# Shaping a minibinder against flavodoxin

The target is flavodoxin from Fusobacterium ulcerans, a member of a family of small electron-carrying proteins.

Target sequence: MKKLLLTLSFFLFTFSAFSTDNKPLTIYFSHTGNTEKVAEVIQKETGADIFRIETEKPYPRSYRETTEIVQEEFNKKYYPPLKISKLDSLSSYNTVFIGYPIWWGTMPMAVQNFIKQNNFEGKKIIPFCTHGGSEFGRSITELKEIASGADVLDNGFETRNAGSARTEEEIKRWIKSTL

Starting binder, 70 residues: QDELERIFRNFSRRERRRIRRELRRLFGRAAEKRFEAADNSDDNGEAFNRLLAEFYRQNPDALYRFFFSQ

Structure prediction before any mutation:
Amino acid sequence: MKKLLLTLSFFLFTFSAFSTDNKPLTIYFSHTGNTEKVAEVIQKETGADIFRIETEKPYPRSYRETTEIVQEEFNKKYYPPLKISKLDSLSSYNTVFIGYPIWWGTMPMAVQNFIKQNNFEGKKIIPFCTHGGSEFGRSITELKEIASGADVLDNGFETRNAGSARTEEEIKRWIKSTL
Amino acid sequence: QDELERIFRNFSRRERRRIRRELRRLFGRAAEKRFEAADNSDDNGEAFNRLLAEFYRQNPDALYRFFFSQ
């Protein structure tokens, strides 16, 4: 009687756990919406849950003002405060897309701040970025350093042109070959 | 002292090549050649970075899209 109950409980537990762990999570930061457009296509194609990194103090609309603020952040290694710095639900995901614009050749300090405050050990990280010509820059190297114990893919998705129908088709093909 | 030069110290030789390509696209071959000569100097990219800081300050609207993706 005890052996049969243990066997049935184990079978139900393993079946249930296998079913619930396949959904990816998309984590992203976006200032002007271009990185958000890529995240939206990923969500549409994969059914991923989505989480937006937001700074407590939003960056200004003015691009010139924003570049000055960000320049100071990088020079001082200042991590801007986040509205939500720890995502408790992260432990439920095995595959995580992480997306950002390229600023000064790498990811924003806000993205670094979020990654440092959360546990990515044992997770697959699939990077994506929007850029003005730098591709990923230094961001994948830095992502591997700060998301210690994660499997960070080298061949994420990068684009100069986030809003086009061609870019949407490129994202779809990339997802099929990546997943 | 220069905050821009401090940021630019983080750029690798590969990143400086991408910057030169963008400078050619925006400002033509003469600009690219100036930056190529600076990049081929014996310093650790200091001549390149100093020139880039001067160029950015004179042309911020032309260069910000490369450094700050939308």

The site spans the target's loops around W104 and H131, the helix running from Y63 to N75, and the charged E135, R138 and R160. The binder meets it mainly with its first two helices and its C-terminal end. All structures and outcomes here are computed, so real binding may differ.

Every mutation is in the binder. Each mutant is built from, and compared with, the current lead, which is replaced only when a mutant beats it.

## The aromatic tail and its partners

Binder E15 forms a salt bridge with target R138, and binder F68 lies against target Y63, T67, V70 and W103. What does E15->Y + F68->K do? Predicted affinity decreases sharply, and no reliable pose emerges. Putting a charge on a largely nonpolar patch is a likely cost, though the lost salt bridge may matter too.

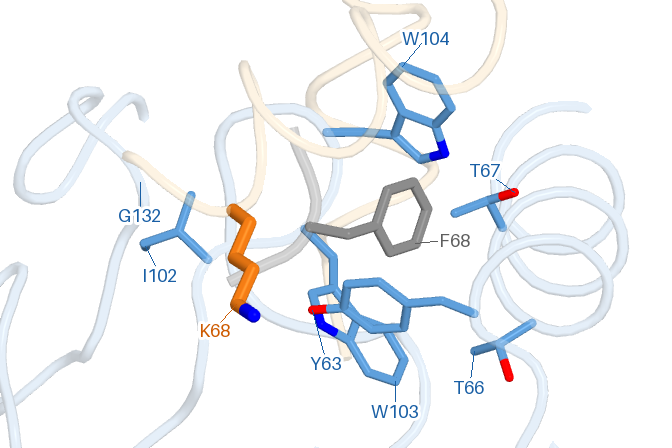
F68->K, laid onto the earlier design's pose near target Y63, T67 and W103, with the old side chain gray, the new one orange and target residues blue. Only one of the repeated predictions is pictured each time, with dashes for its possible hydrogen bonds; the text follows the consensus of the predictions, so the two can differ.

How about R18->L + R65->N + F68->W, where R18 pairs with target E135, R65 grazes target G132 and F68 covers that same patch? The mutant underperforms in silico. L18 loses the salt bridge, N65 makes a backbone hydrogen bond to G132, and W68 trades target Y63 for T66 and W104. The larger ring may fit less well, but the three effects cannot be separated.

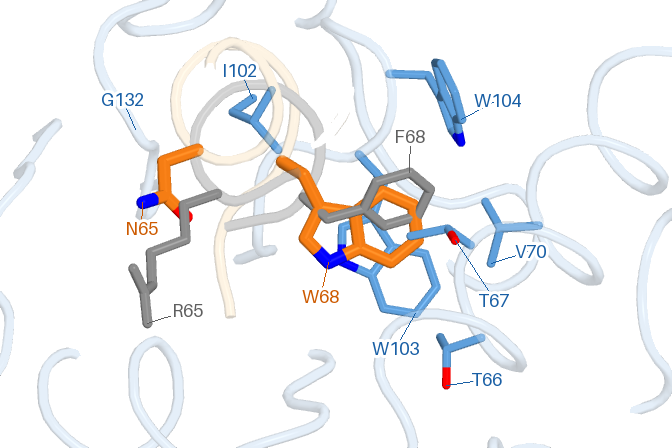
F68->W and R65->N, with target T66, V70, W103, W104 and G132.

Binder Y64 rests on target Y63, while binder F67 touches target W104 and hydrogen-bonds to it, backbone to backbone. What follows from Y64->H + F67->D? A large predicted loss, with no trustworthy pose. A carboxylate is probably a poor replacement for a ring beside tryptophan.

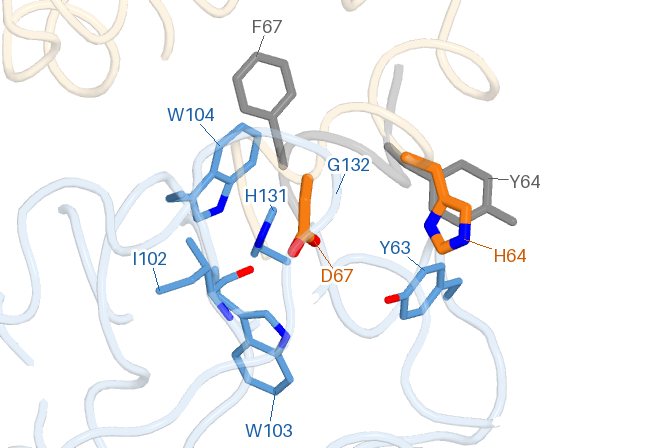
F67->D and Y64->H, laid onto the earlier design's pose near target Y63, W103 and W104.

## Polar contacts at both ends of the chain

Binder N10 touches target R138, and binder S69 sits among target P101, I102, W103, T130 and H131, making several hydrogen bonds. What happens with N10->E + S69->D? The pair is predicted to improve binding and becomes the current lead. E10 forms a salt bridge with target K77, and D69 keeps most of serine's bonds while adding one to target N34. Flavodoxins typically hold a phosphate in this region, which may explain why an acid fits, but either mutation could be responsible.

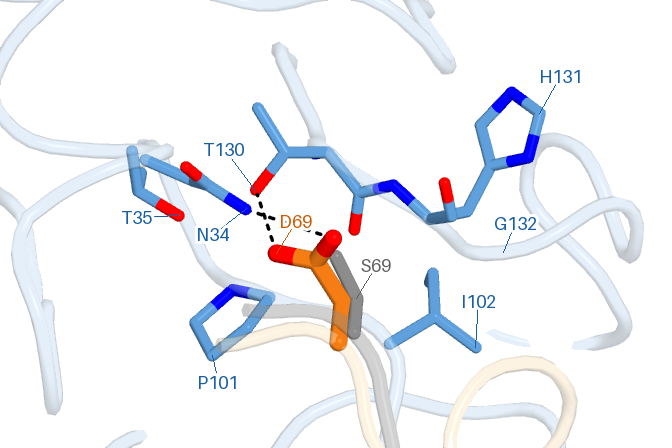
S69->D among target N34, T35, P101, I102, T130 and H131.

Next, what of S12->T + Y64->R + Q70->R? S12 has no steady contact, Y64 now lies against target Y63 and T67, and Q70 bonds through its backbone to target T32. Predicted affinity increases, and all three mutations join the current lead. Binder R64 adds hydrogen bonds to target Y63 and T67, and binder R70 keeps the T32 bonds while reaching Y63. T12 stays clear of the target, so the arginines, whose long chains can both pack and bond, are the likelier cause.

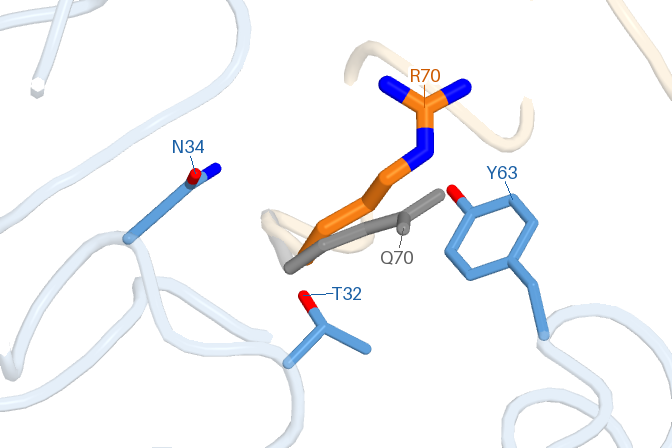
Q70->R with target T32, N34 and Y63.

## The first two helices and the tail

Binder E10 pairs with target K77, whereas binder L26 has no regular partner. How does E10->G + L26->E fare? It is predicted to impair binding. E26 gains a salt bridge to target R160, but G10 gives up the one to K77. Glycine may also loosen the first helix.

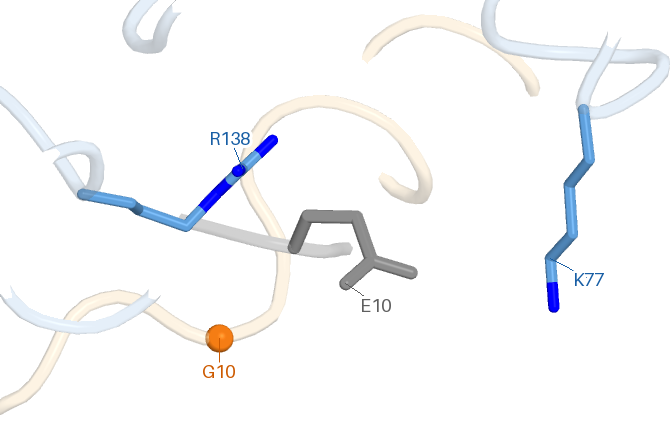
E10->G near target K77 and R138.

What about I7->L + E22->R + L26->E, given that I7 touches target Q71, F74, N75 and W104, E22 pairs with target R160, and L26 touches nothing steadily? This mutant underperforms badly in silico. L7 drops Q71, E26 finds no partner, and R22 turns to target G132 and G133, while binder F66 loses its contacts with target G133 and S134. Reversing the charge opposite R160 is a plausible cause.

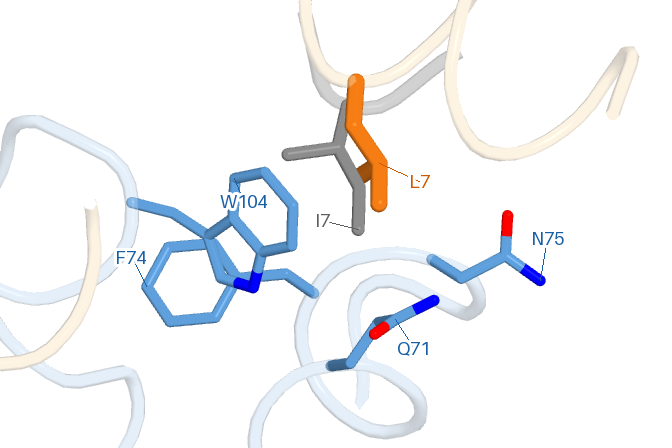
I7->L with target Q71, F74, N75 and W104.

Binder E15 contacts target G137 and R138, and binder F67 lies on target W104. Where does E15->Y + F67->V lead? To a steep predicted loss. Y15 bonds to the G137 backbone but leaves R138. V67 still touches W104 and adds a backbone bond to target G105, yet binder I7 loses its hold on the target helix. Perhaps the smaller side chain lets the binder shift.

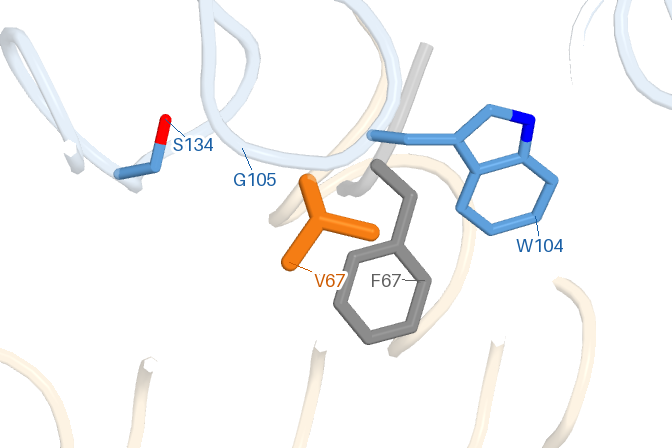
F67->V with target W104, G105 and S134.

What is the effect of E22->M + F66->E + R70->W, where E22 pairs with target R160, F66 covers target G133 and S134, and R70 meets target T32 and Y63? Predicted affinity decreases greatly. M22 has no lasting contact and E66 only brushes the loop. W70 spreads over target H31 and R61 through Y63 but loses a backbone bond to T32. Its broader footprint apparently cannot offset the lost interactions.

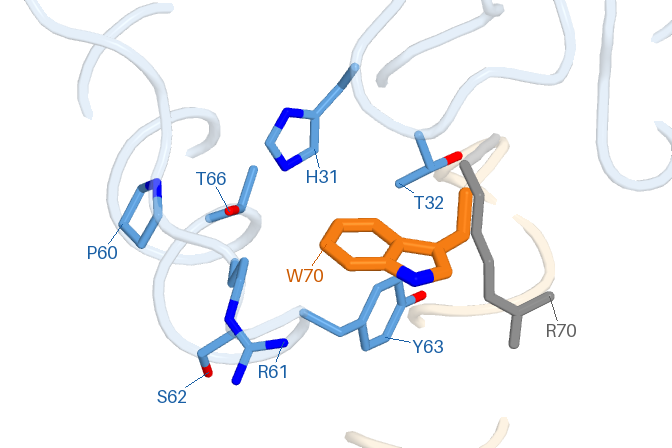
R70->W with target H31, T32, R61, S62, Y63 and T66.

Binder Q1 makes no steady contact, and binder I7 sits between the target helix and W104. Does Q1->D + I7->L change anything? Predicted affinity is essentially unchanged, so the current lead stays. D1 remains free and L7 touches the same four target residues, suggesting that either isomer can fill this space.

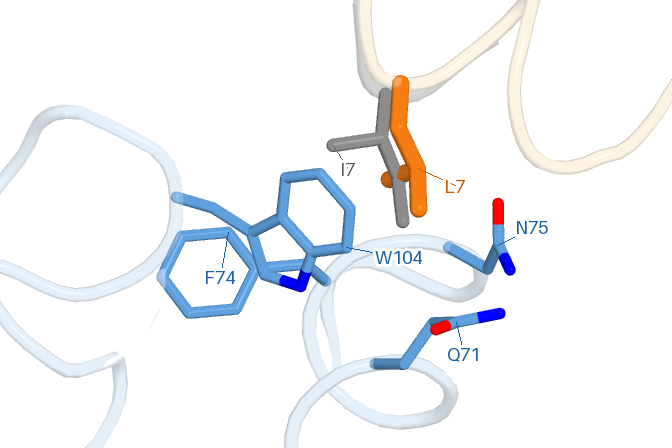
I7->L beside target Q71, F74, N75 and W104.

And I7->V + E10->D, which shortens both the side chain against the target helix and the one paired with target K77? The result is a predicted loss. D10 keeps the salt bridge, but V7 no longer reaches target Q71. Reach may matter at either position.

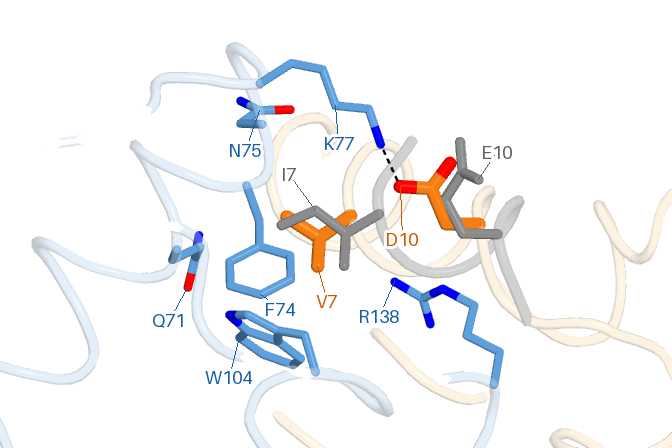
I7->V and E10->D, with target Q71, F74, N75, K77, W104 and R138.

What does I7->L + E22->R do, altering the contact with the target helix and the partner of target R160? It is predicted to impair binding severely. L7 keeps all of isoleucine's partners, while R22 again abandons R160 for target G132 and G133. Since I7->L was tolerated alongside Q1->D, the charge reversal is the probable cause.

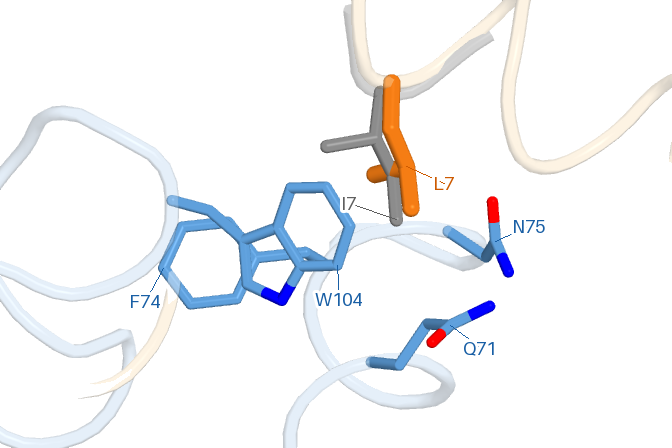
I7->L against target Q71, F74, N75 and W104.

## The contacts around target E135 and R138

Binder R18 forms a salt bridge with target E135, and binder R65 now bonds through its backbone to target Y63. How does R18->N + R65->L compare? It performs about as well in silico and is not carried forward. N18 hydrogen-bonds to the backbone of target S134, and L65 lies against Y63. The R18 salt bridge seems replaceable, at least in this combination.

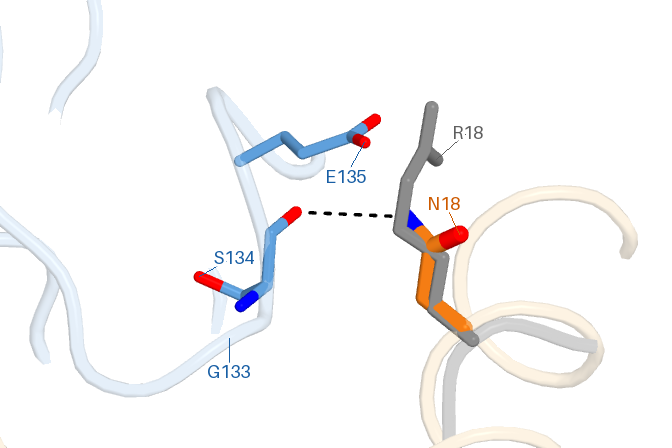
R18->N with target G133, S134 and E135.

Binder E3 touches target N75 and sits near the like-charged target E72, while binder E15 pairs with target R138. What comes of E3->T + E15->Q? There is no clear predicted gain or loss, and the current lead stands. T3 contacts target Q71 and N75. Q15 stays against G137 and R138 and bonds to the backbone of target G105. That bond, or relief of the repulsion at position 3, may balance the missing salt bridge.

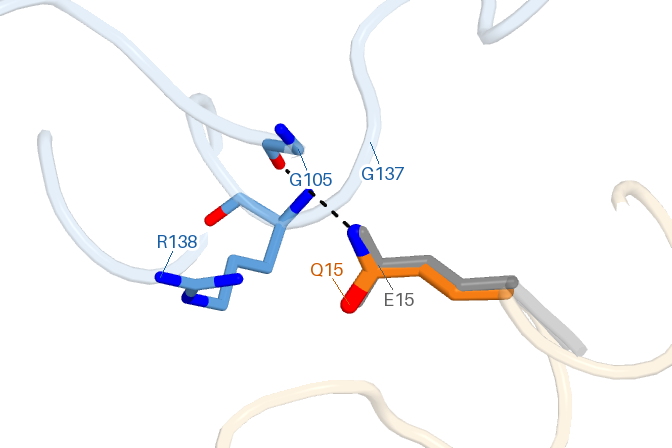
E15->Q with target G105, G137 and R138.

## Around target W104

What happens with E10->R + F67->S + R70->E, where E10 pairs with target K77, F67 lies on target W104, and R70 meets target T32 and Y63? Predicted affinity decreases drastically, and the model cannot place the binder with confidence. Two charge reversals and a lost ring arrive together, so none can be singled out.

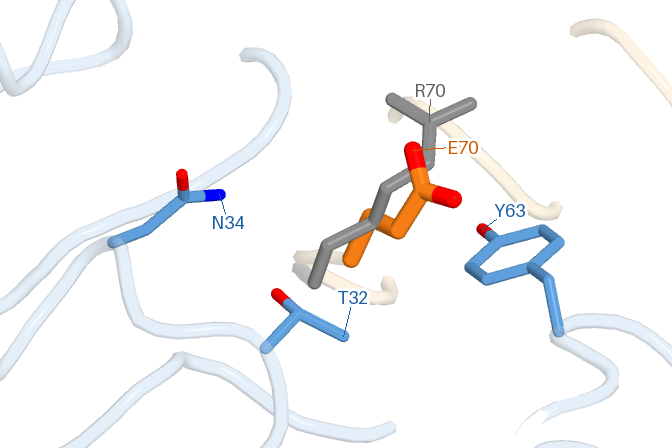
R70->E with target T32, N34 and Y63.

Binder E3 touches target N75, and binder F8 and F67 both contact target W104. Consider E3->D + F8->Y + F67->L: how do three conservative swaps fare? They underperform by a wide margin in silico. D3 keeps N75 and L67 keeps W104, but Y8 and binder F11 both lose the tryptophan. The nonpolar cluster around it may depend on precise shapes.

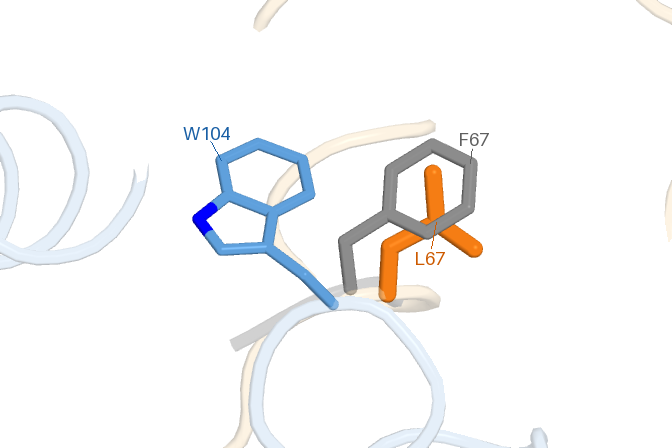
F67->L beside target W104.

What about I7->L + L26->E + L63->F, of which only I7 steadily touches the target, at its helix and W104? The combination is predicted to impair binding. L7 keeps its partners, and neither E26 nor F63 gains any, so their own contacts do not explain the result. An indirect effect is possible, since binder Y56 loses target W104 and binder E15 no longer packs against target R138.

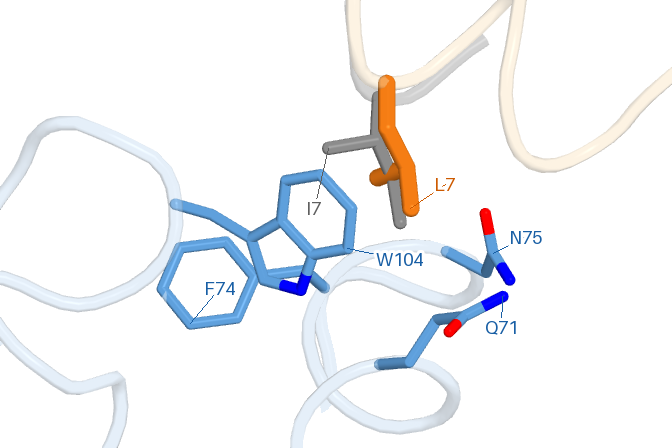
I7->L with target Q71, F74, N75 and W104.

Binder E15 pairs with target R138, F67 lies on target W104, and F68 now spans target Y63, T67, V70, W103 and W104. What does E15->H + F67->L + F68->W give? A heavy predicted loss. H15 leaves R138 for the backbone of target G137, while L67 adds target G105 and W68 adds target T66. Several contacts from the binder's first helix disappear, so the reshaped tail may seat the binder less well.

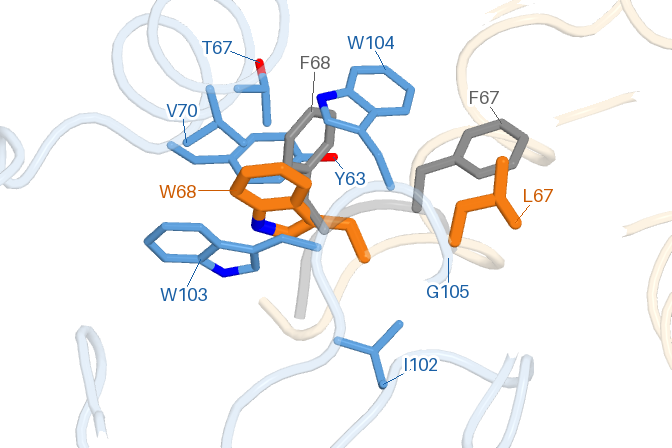
F68->W and F67->L, with target Y63, T67, V70, W103, W104 and G105.

## What this target wants

The best design carries N10->E + S12->T + Y64->R + S69->D + Q70->R. It far outperforms the starting binder in silico, and its interface is predicted with confidence.

Final sequence: QDELERIFREFTRRERRRIRRELRRLFGRAAEKRFEAADNSDDNGEAFNRLLAEFYRQNPDALRRFFFDR

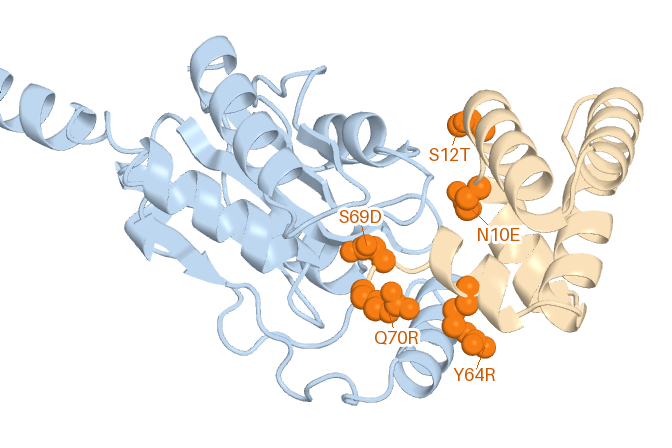
The whole final complex, with the target pale blue, the binder pale orange and the side chains that differ from the start as orange spheres.

The predictions favor a nonpolar cluster around target W104, built from binder L4, I7, F8, F11, Y56, F67 and F68. Phenylalanine is the preferred choice at binder positions 67 and 68: every mutant replacing either does worse, although each carries other mutations too. Position 7 accepts isoleucine or leucine, while valine may be too short.

Around that core, the predictions favor aspartate at binder position 69, bonding to target N34 and T130, and arginines at 64 and 70, flanking target Y63. They also favor binder glutamates at 10 and 22, facing target K77 and R160. Apart from E22, present from the start, these residues arrived in groups, so their individual worth is uncertain. Binder positions 1, 3, 18 and 65 look more forgiving, and 15 can take glutamine in the pairing tried.

The predictions argue against a positive charge opposite target R160, against small or charged replacements for the phenylalanines of the binder's tail, and against trading established contacts for a larger ring merely because it touches more of the target.